The target was the N-terminal subdomain 2 domain-containing protein of the ubiquitin fusion degradation (UFD1) type from Apicomplexa, possibly represented by a single domain. Its binding site comprised a long strand, the N-terminal segment preceding it and a neighbouring patch of strands and loops.

Target sequence: MMQQLCLKEGDIVRVTSISLPKGTFVKLKPCSKDFMELSNHRTVLETALRNYATLTIGDNIVIHYLGKTYEIKIVDLKPAFACTIIETDVEVEFEEPFESKHNND

Starting sequence of the 79-residue minibinder: SSEYFTFKDGKLIALEPNANGERETLEYDEKTDTLKVSLEDKNGNETVVKSSKVSSLFVGDKLRFIFKDPNRAYELEKQ

All structures and effects on binding described here came from calculation, and none from experiment. In the starting model, binder strands 1 and 7 formed backbone hydrogen bonds along the target strand from Gly10 to Leu20, while binder strands 5 and 6 reached the patch around target Thr54, Asp59 and Phe81. In each round, a script applied swaps to the best design so far, called the template.

Round 1 combined L12M and K78I and performed about as well as the template in silico. Binder Met12 touched target Met2 and Val13, as leucine had. Binder Ile78 gave up the lysine's salt bridge to target Asp11 and hydrogen bond to the Cys6 backbone, but added contact with target Leu5, so nonpolar packing may have offset the polar losses. Neither swap was kept.

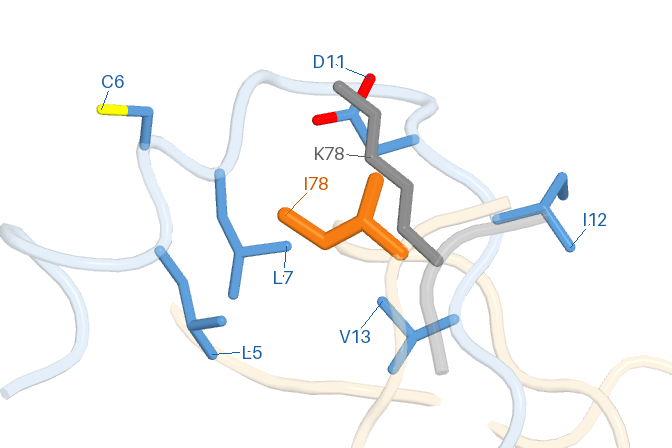
K78I is shown with the old side chain in gray, the new one in orange and target residues, including Leu5, Cys6, Leu7 and Asp11, in blue. Dashes in these pictures mark polar contacts in a single prediction; the description keeps to bonds found in a majority of the models.

With F58N and L76M in round 2, the modelled interface was essentially unchanged, and the template stood. Binder Asn58 only grazed target Gln4, against which the phenylalanine had rested. Binder Met76 exchanged target Met2 and Leu5 for Met1 while still covering Val13 and Val15, which may have been sufficient.

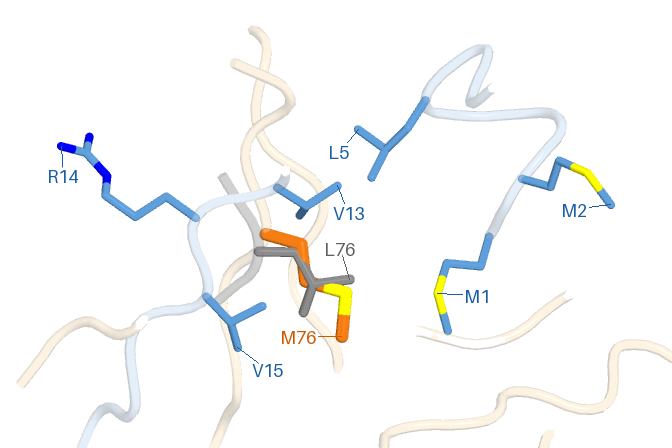
L76M is shown among target Met1, Met2, Leu5, Val13 and Val15.

Round 3 introduced S56V, Y74F and E77Q, and the variant far outperformed the template in silico. Binder Phe74 retained target Val15 and added Ser17. Binder Gln77 replaced a salt bridge to target Arg14 with a neutral hydrogen bond, keeping the backbone pairing. Binder position 56 had no persistent target contact before or after, although valine's preference for strands might have steadied the fold. No swap could be credited alone, and all three entered the new template.

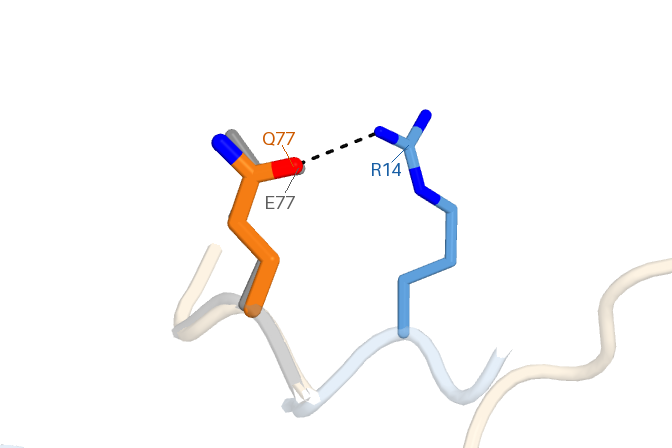
E77Q is shown beside target Arg14.

After D9N and A73K in round 4, the modelled interface deteriorated sharply. In the template, binder Asp9 lay near the like-charged target Glu9, and binder Ala73 sat against target Ile18 with their backbones paired. The variant could not be placed reliably, so its contacts were unknown. A charged lysine beside the nonpolar isoleucine was one possible cause.

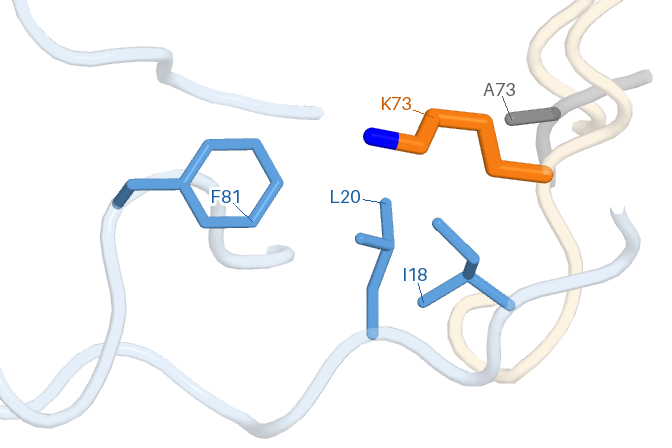
A73K is shown with target Ile18, Leu20 and Phe81.

The round 5 variant, carrying L26F, E75P and Q77E, greatly underperformed in silico. Binder Phe26 still met target Val15, and binder Pro75 kept a backbone bond to target Thr16 while adding packing against Thr16 and Ile18. Binder Glu77 lost the side-chain hydrogen bond to target Arg14, and binder Ser1 came unpaired from target Ser17. Proline lacks an amide hydrogen and may have strained strand 7.

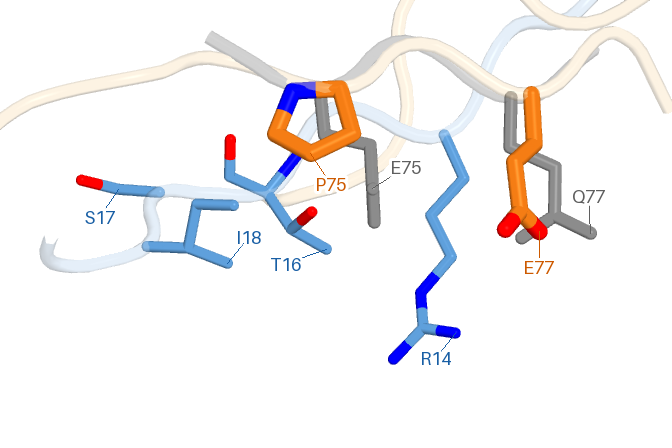
E75P and Q77E are shown along target Arg14, Thr16, Ser17 and Ile18.

Round 6 paired N71E with E75I, and the modelled interface deteriorated. Binder Asn71 had hydrogen-bonded to the backbone of target Leu20, whereas Glu71 did so only through its own backbone and lost target Ser19. Binder Ile75 gained target Ile18 and Phe81, but binder Phe67 lost its bond to target Thr54. The added packing apparently did not compensate for these changes.

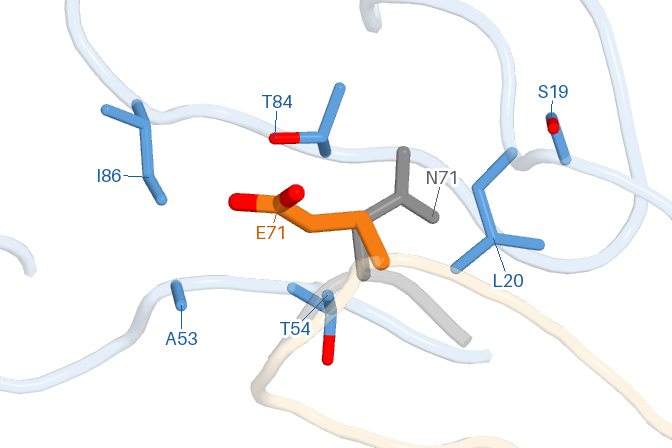
N71E is shown near target Ser19, Leu20, Thr54 and Thr84.

F65R and A73E, in round 7, underperformed by a wide margin in silico. Binder Glu73 kept the alanine's contacts with target Ile18 and reached Leu20, placing a charge against nonpolar side chains. Neither residue at binder position 65 engaged the target consistently, so any effect there was probably indirect. Nearby, backbone bonds from binder Phe67 to target Thr54 and binder Lys68 to target Ala53 disappeared.

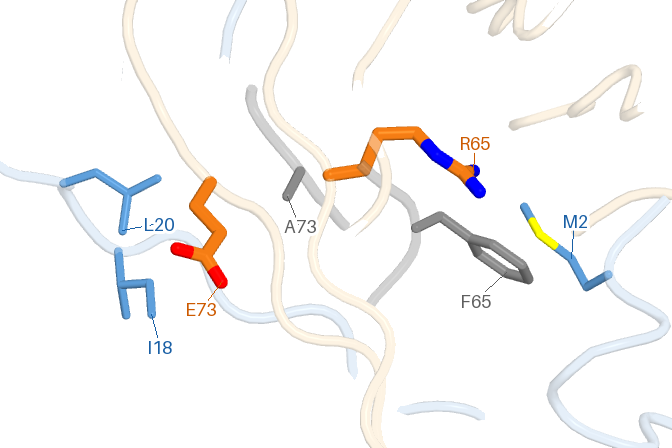
A73E and F65R are shown with target Met2, Ile18 and Leu20.

In round 8, F58L, N71P and Q77E made the modelled interface deteriorate. Binder Leu58 largely withdrew from target Gln4. Binder Pro71 retained target Leu20 and Thr84 but lost Ser19 and Thr54, and offered no side-chain hydrogen bond. Binder Glu77 regained its salt bridge to target Arg14, which did not rescue the combination.

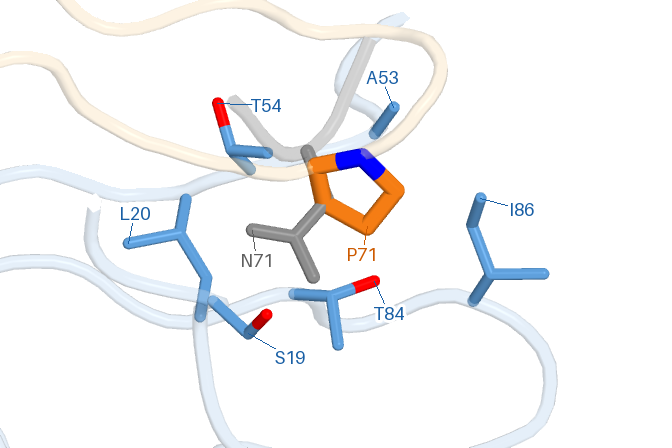
N71P is shown with target Ser19, Leu20, Thr54 and Thr84.

Round 9 tested S1V, E3A and L76I, which together underperformed heavily in silico. Binder Val1 and Ala3 preserved the backbone bonds to target Ser17 and Val15, and binder Ile76 still touched target Leu5, Val13 and Val15. These local contacts did not explain the result, though farther away binder Lys68 lost its backbone pairing with target Ala53 and Thr54.

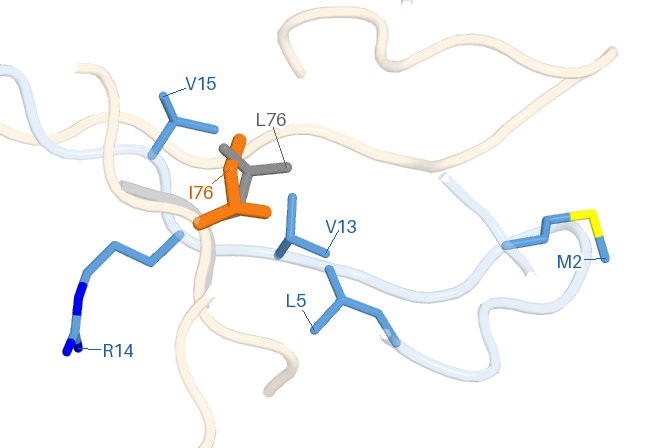
L76I is shown among target Met2, Leu5, Val13 and Val15.

When round 10 brought in Y4F, D69E and Q79R, the modelled interface deteriorated. Binder Phe4 lay against target Ile12 and Arg14 as tyrosine had, while binder Glu69 loosened contact with target Ala53. Binder Arg79 lost target Val13 and put a positive charge near target Arg14, making repulsion a plausible contributor.

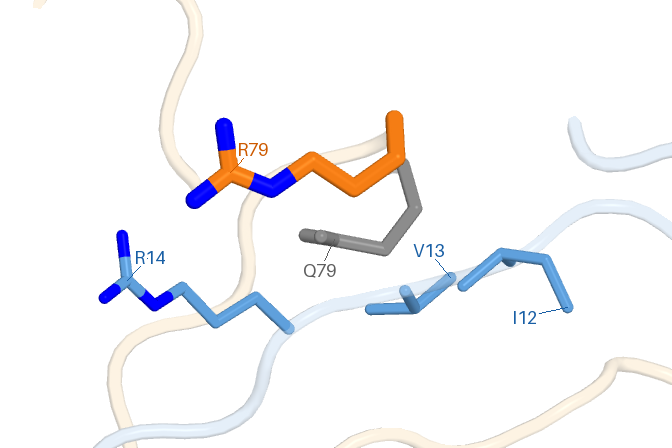
Q79R is shown beside target Ile12, Val13 and Arg14.

For F65V and A73S in round 11, the outcome was a large deterioration of the modelled interface. Binder Ser73 maintained the contacts with target Ile18, and binder Val65, like the phenylalanine, had no stable target partner. Binder Lys68 again came unpaired from target Ala53 and Thr54. Since serine is small, polarity was a likelier common fault than bulk at binder position 73, although every swap there had a companion.

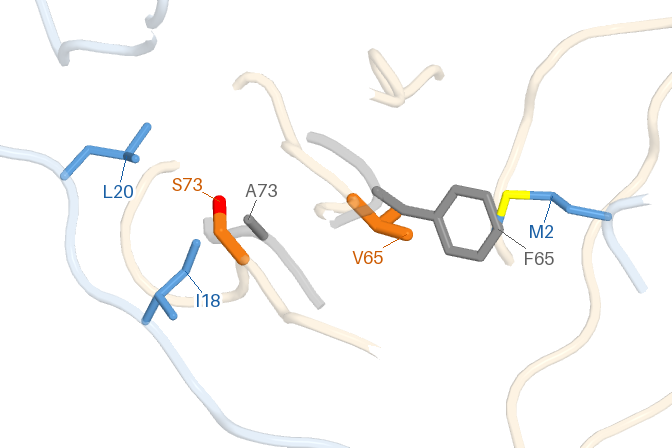
A73S and F65V are shown with target Met2, Ile18 and Leu20.

Round 12 combined L15W with F74S and underperformed the template in silico. Binder Trp15 kept the leucine's contact with target Ile12, although binder Tyr4 lost its own. Binder Ser74 only brushed target Val15 and Thr16, where the ring had covered Val15 and Ser17. Removing that nonpolar cover probably contributed.

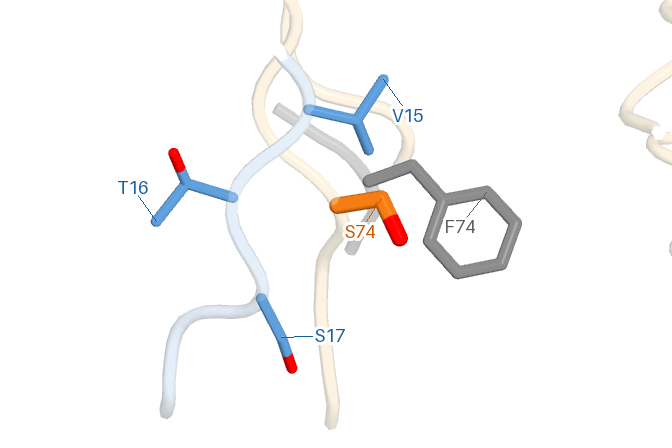
F74S is shown against target Val15, Thr16 and Ser17.

With F7Y and F58A in round 13, the modelled interface deteriorated markedly. Binder Tyr7 kept the phenylalanine's contacts and added packing and a hydrogen bond at target Met1. Binder Ala58 no longer reached target Gln4, and binder Lys68 lost its salt bridge to target Asp59. Because weakening the Gln4 contact had been tolerated in round 2, that loss alone was an unconvincing explanation.

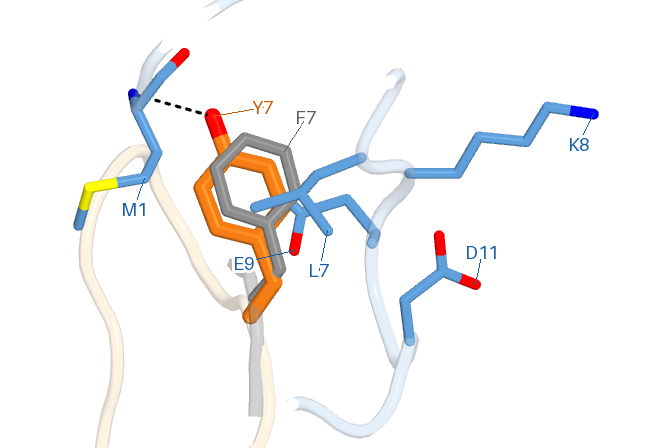
F7Y is shown with target Met1, Leu7, Lys8 and Asp11.

F5H and L12W followed in round 14 and substantially underperformed in silico. Binder His5 preserved the backbone bond to target Val13 and the contact with Val15, while binder Trp12 kept target Val13 and traded Met1 for Leu7. A more polar ring or a bulkier neighbour may have suited this hydrophobic surface poorly, but their effects were not separated.

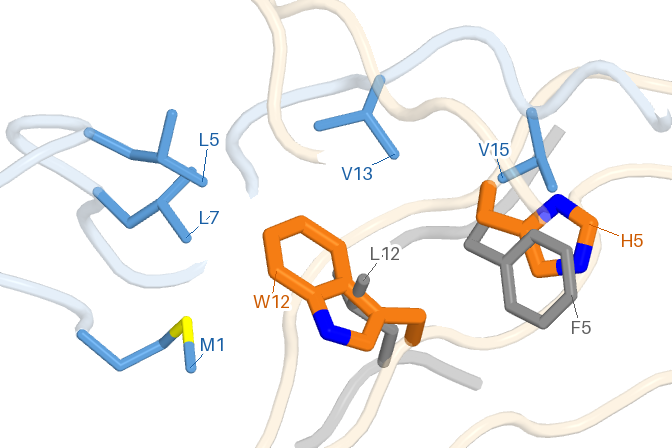
F5H and L12W are shown near target Met1, Leu7, Val13 and Val15.

Round 15 applied N71P and Q77E, and the modelled interface deteriorated severely. Of the asparagine's partners, binder Pro71 retained only target Thr84, and binder Glu77 held target Arg14 through the backbone alone. The same pair had done less harm alongside F58L in round 8, suggesting that the leucine was not responsible for that earlier decline.

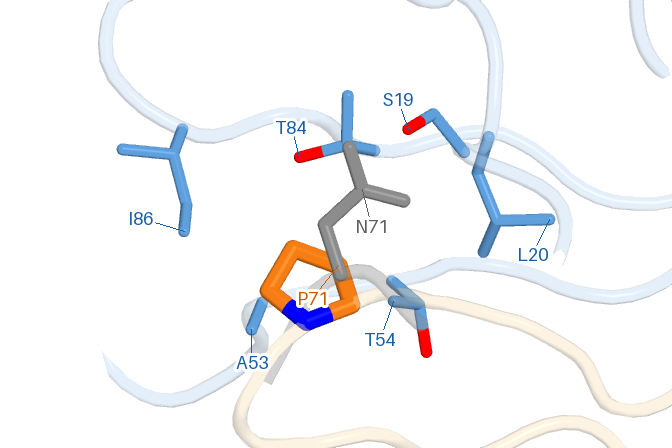
N71P is shown among target Ser19, Leu20, Ala53, Thr54 and Thr84.

The round 16 variant, with E3H and L57R, outperformed the template in silico. Binder His3 simply kept the backbone bond to target Val15. Binder Arg57 preserved the leucine's packing against target Thr56 and Phe81, and added a salt bridge to target Asp59 and a hydrogen bond to the target Ile57 backbone. Binder Val59 also reached target Phe81. Arginine's aliphatic stem and charged tip plausibly matched this mixed patch, though it was not tested alone. Both swaps were carried forward.

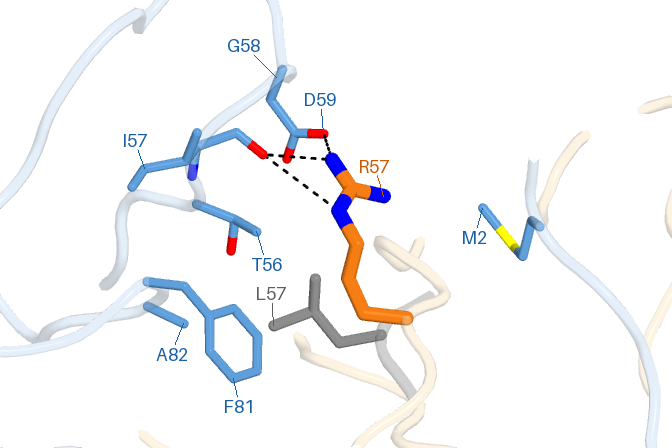
L57R is shown with target Thr56, Ile57, Asp59 and Phe81.

Round 17 added T6V and P70I, and the modelled interface improved. Binder Thr6 had hydrogen-bonded to the backbone of target Asp11, whereas the similarly shaped but nonpolar Val6 nestled against target Gly10 and Ile12. Binder position 70 remained in only glancing contact with target Ala53 and Thr54. Either the new packing or altered loop flexibility could have helped, and both swaps joined the template.

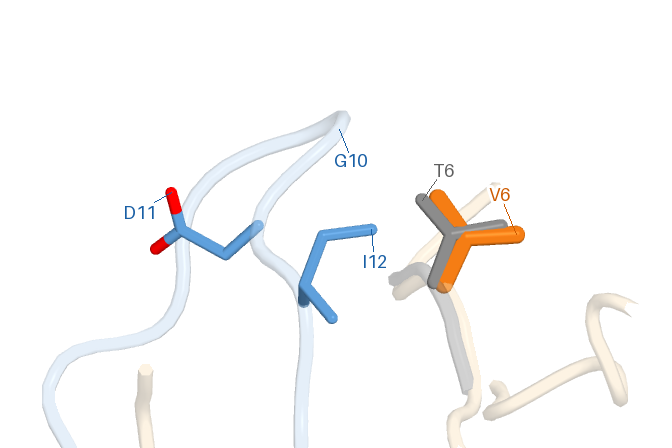
T6V is shown beside target Gly10, Asp11 and Ile12.

In round 18, F5L and K8R roughly matched the template in silico and were not adopted. Binder Leu5 reproduced the backbone bond to target Val13 and the packing against Val15, suggesting that an aromatic ring was dispensable there. Binder Arg8, like lysine, scarcely reached target Glu9.

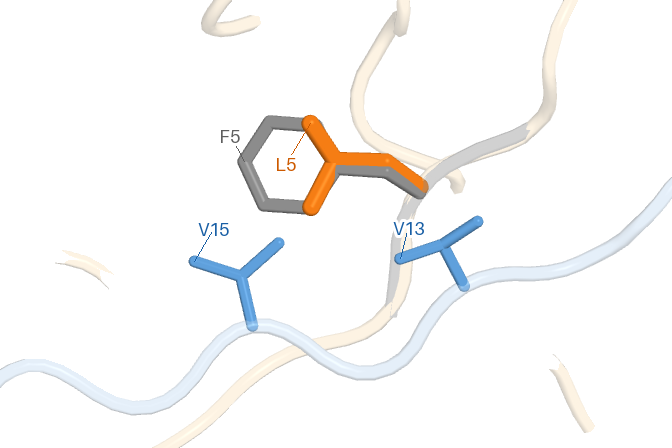
F5L is shown against target Val13 and Val15.

The best design overall was that of round 17, which carried E3H, T6V, S56V, L57R, P70I, Y74F and E77Q and far outperformed the starting design in silico.

Final sequence: SSHYFVFKDGKLIALEPNANGERETLEYDEKTDTLKVSLEDKNGNETVVKSSKVSVRFVGDKLRFIFKDINRAFELQKQ

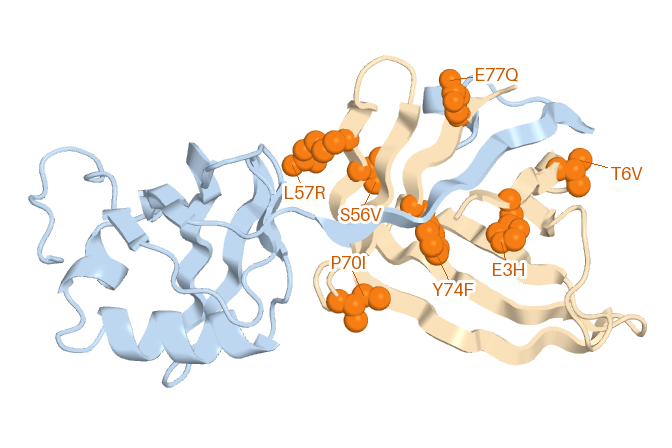
The whole final complex is shown with the target in pale blue, the binder in pale orange and side chains that differ from the start as orange spheres.

Taken together, the predictions favored a binder whose strands 1 and 7 paired with the target backbone from Gly10 to Ile18 and covered its nonpolar side chains. On the binder, this meant phenylalanine or leucine at position 5, Phe74 and Leu76 around target Val13 and Val15, Val6 beside target Ile12, and Ala73 against target Ile18. The preferred polar contacts were neutral amides, with binder Asn71 at the target Leu20 backbone and binder Gln77 and Gln79 beside target Arg14, together with positive charges from binder Arg57 and Lys68 at target Asp59.

The predictions disfavored designs with polar or charged residues at binder position 73, serine at 74, proline at 71 or 75, glutamate at 71, arginine at 79 or replacements of Phe65. Many underperforming variants also lost backbone bonds from binder Phe67 or Lys68 to target Ala53 or Thr54, which suggested preserving that region. Because swaps were made in groups, these preferences remained inferences about predicted binding, and an added contact or salt bridge did not by itself ensure a better modelled interface.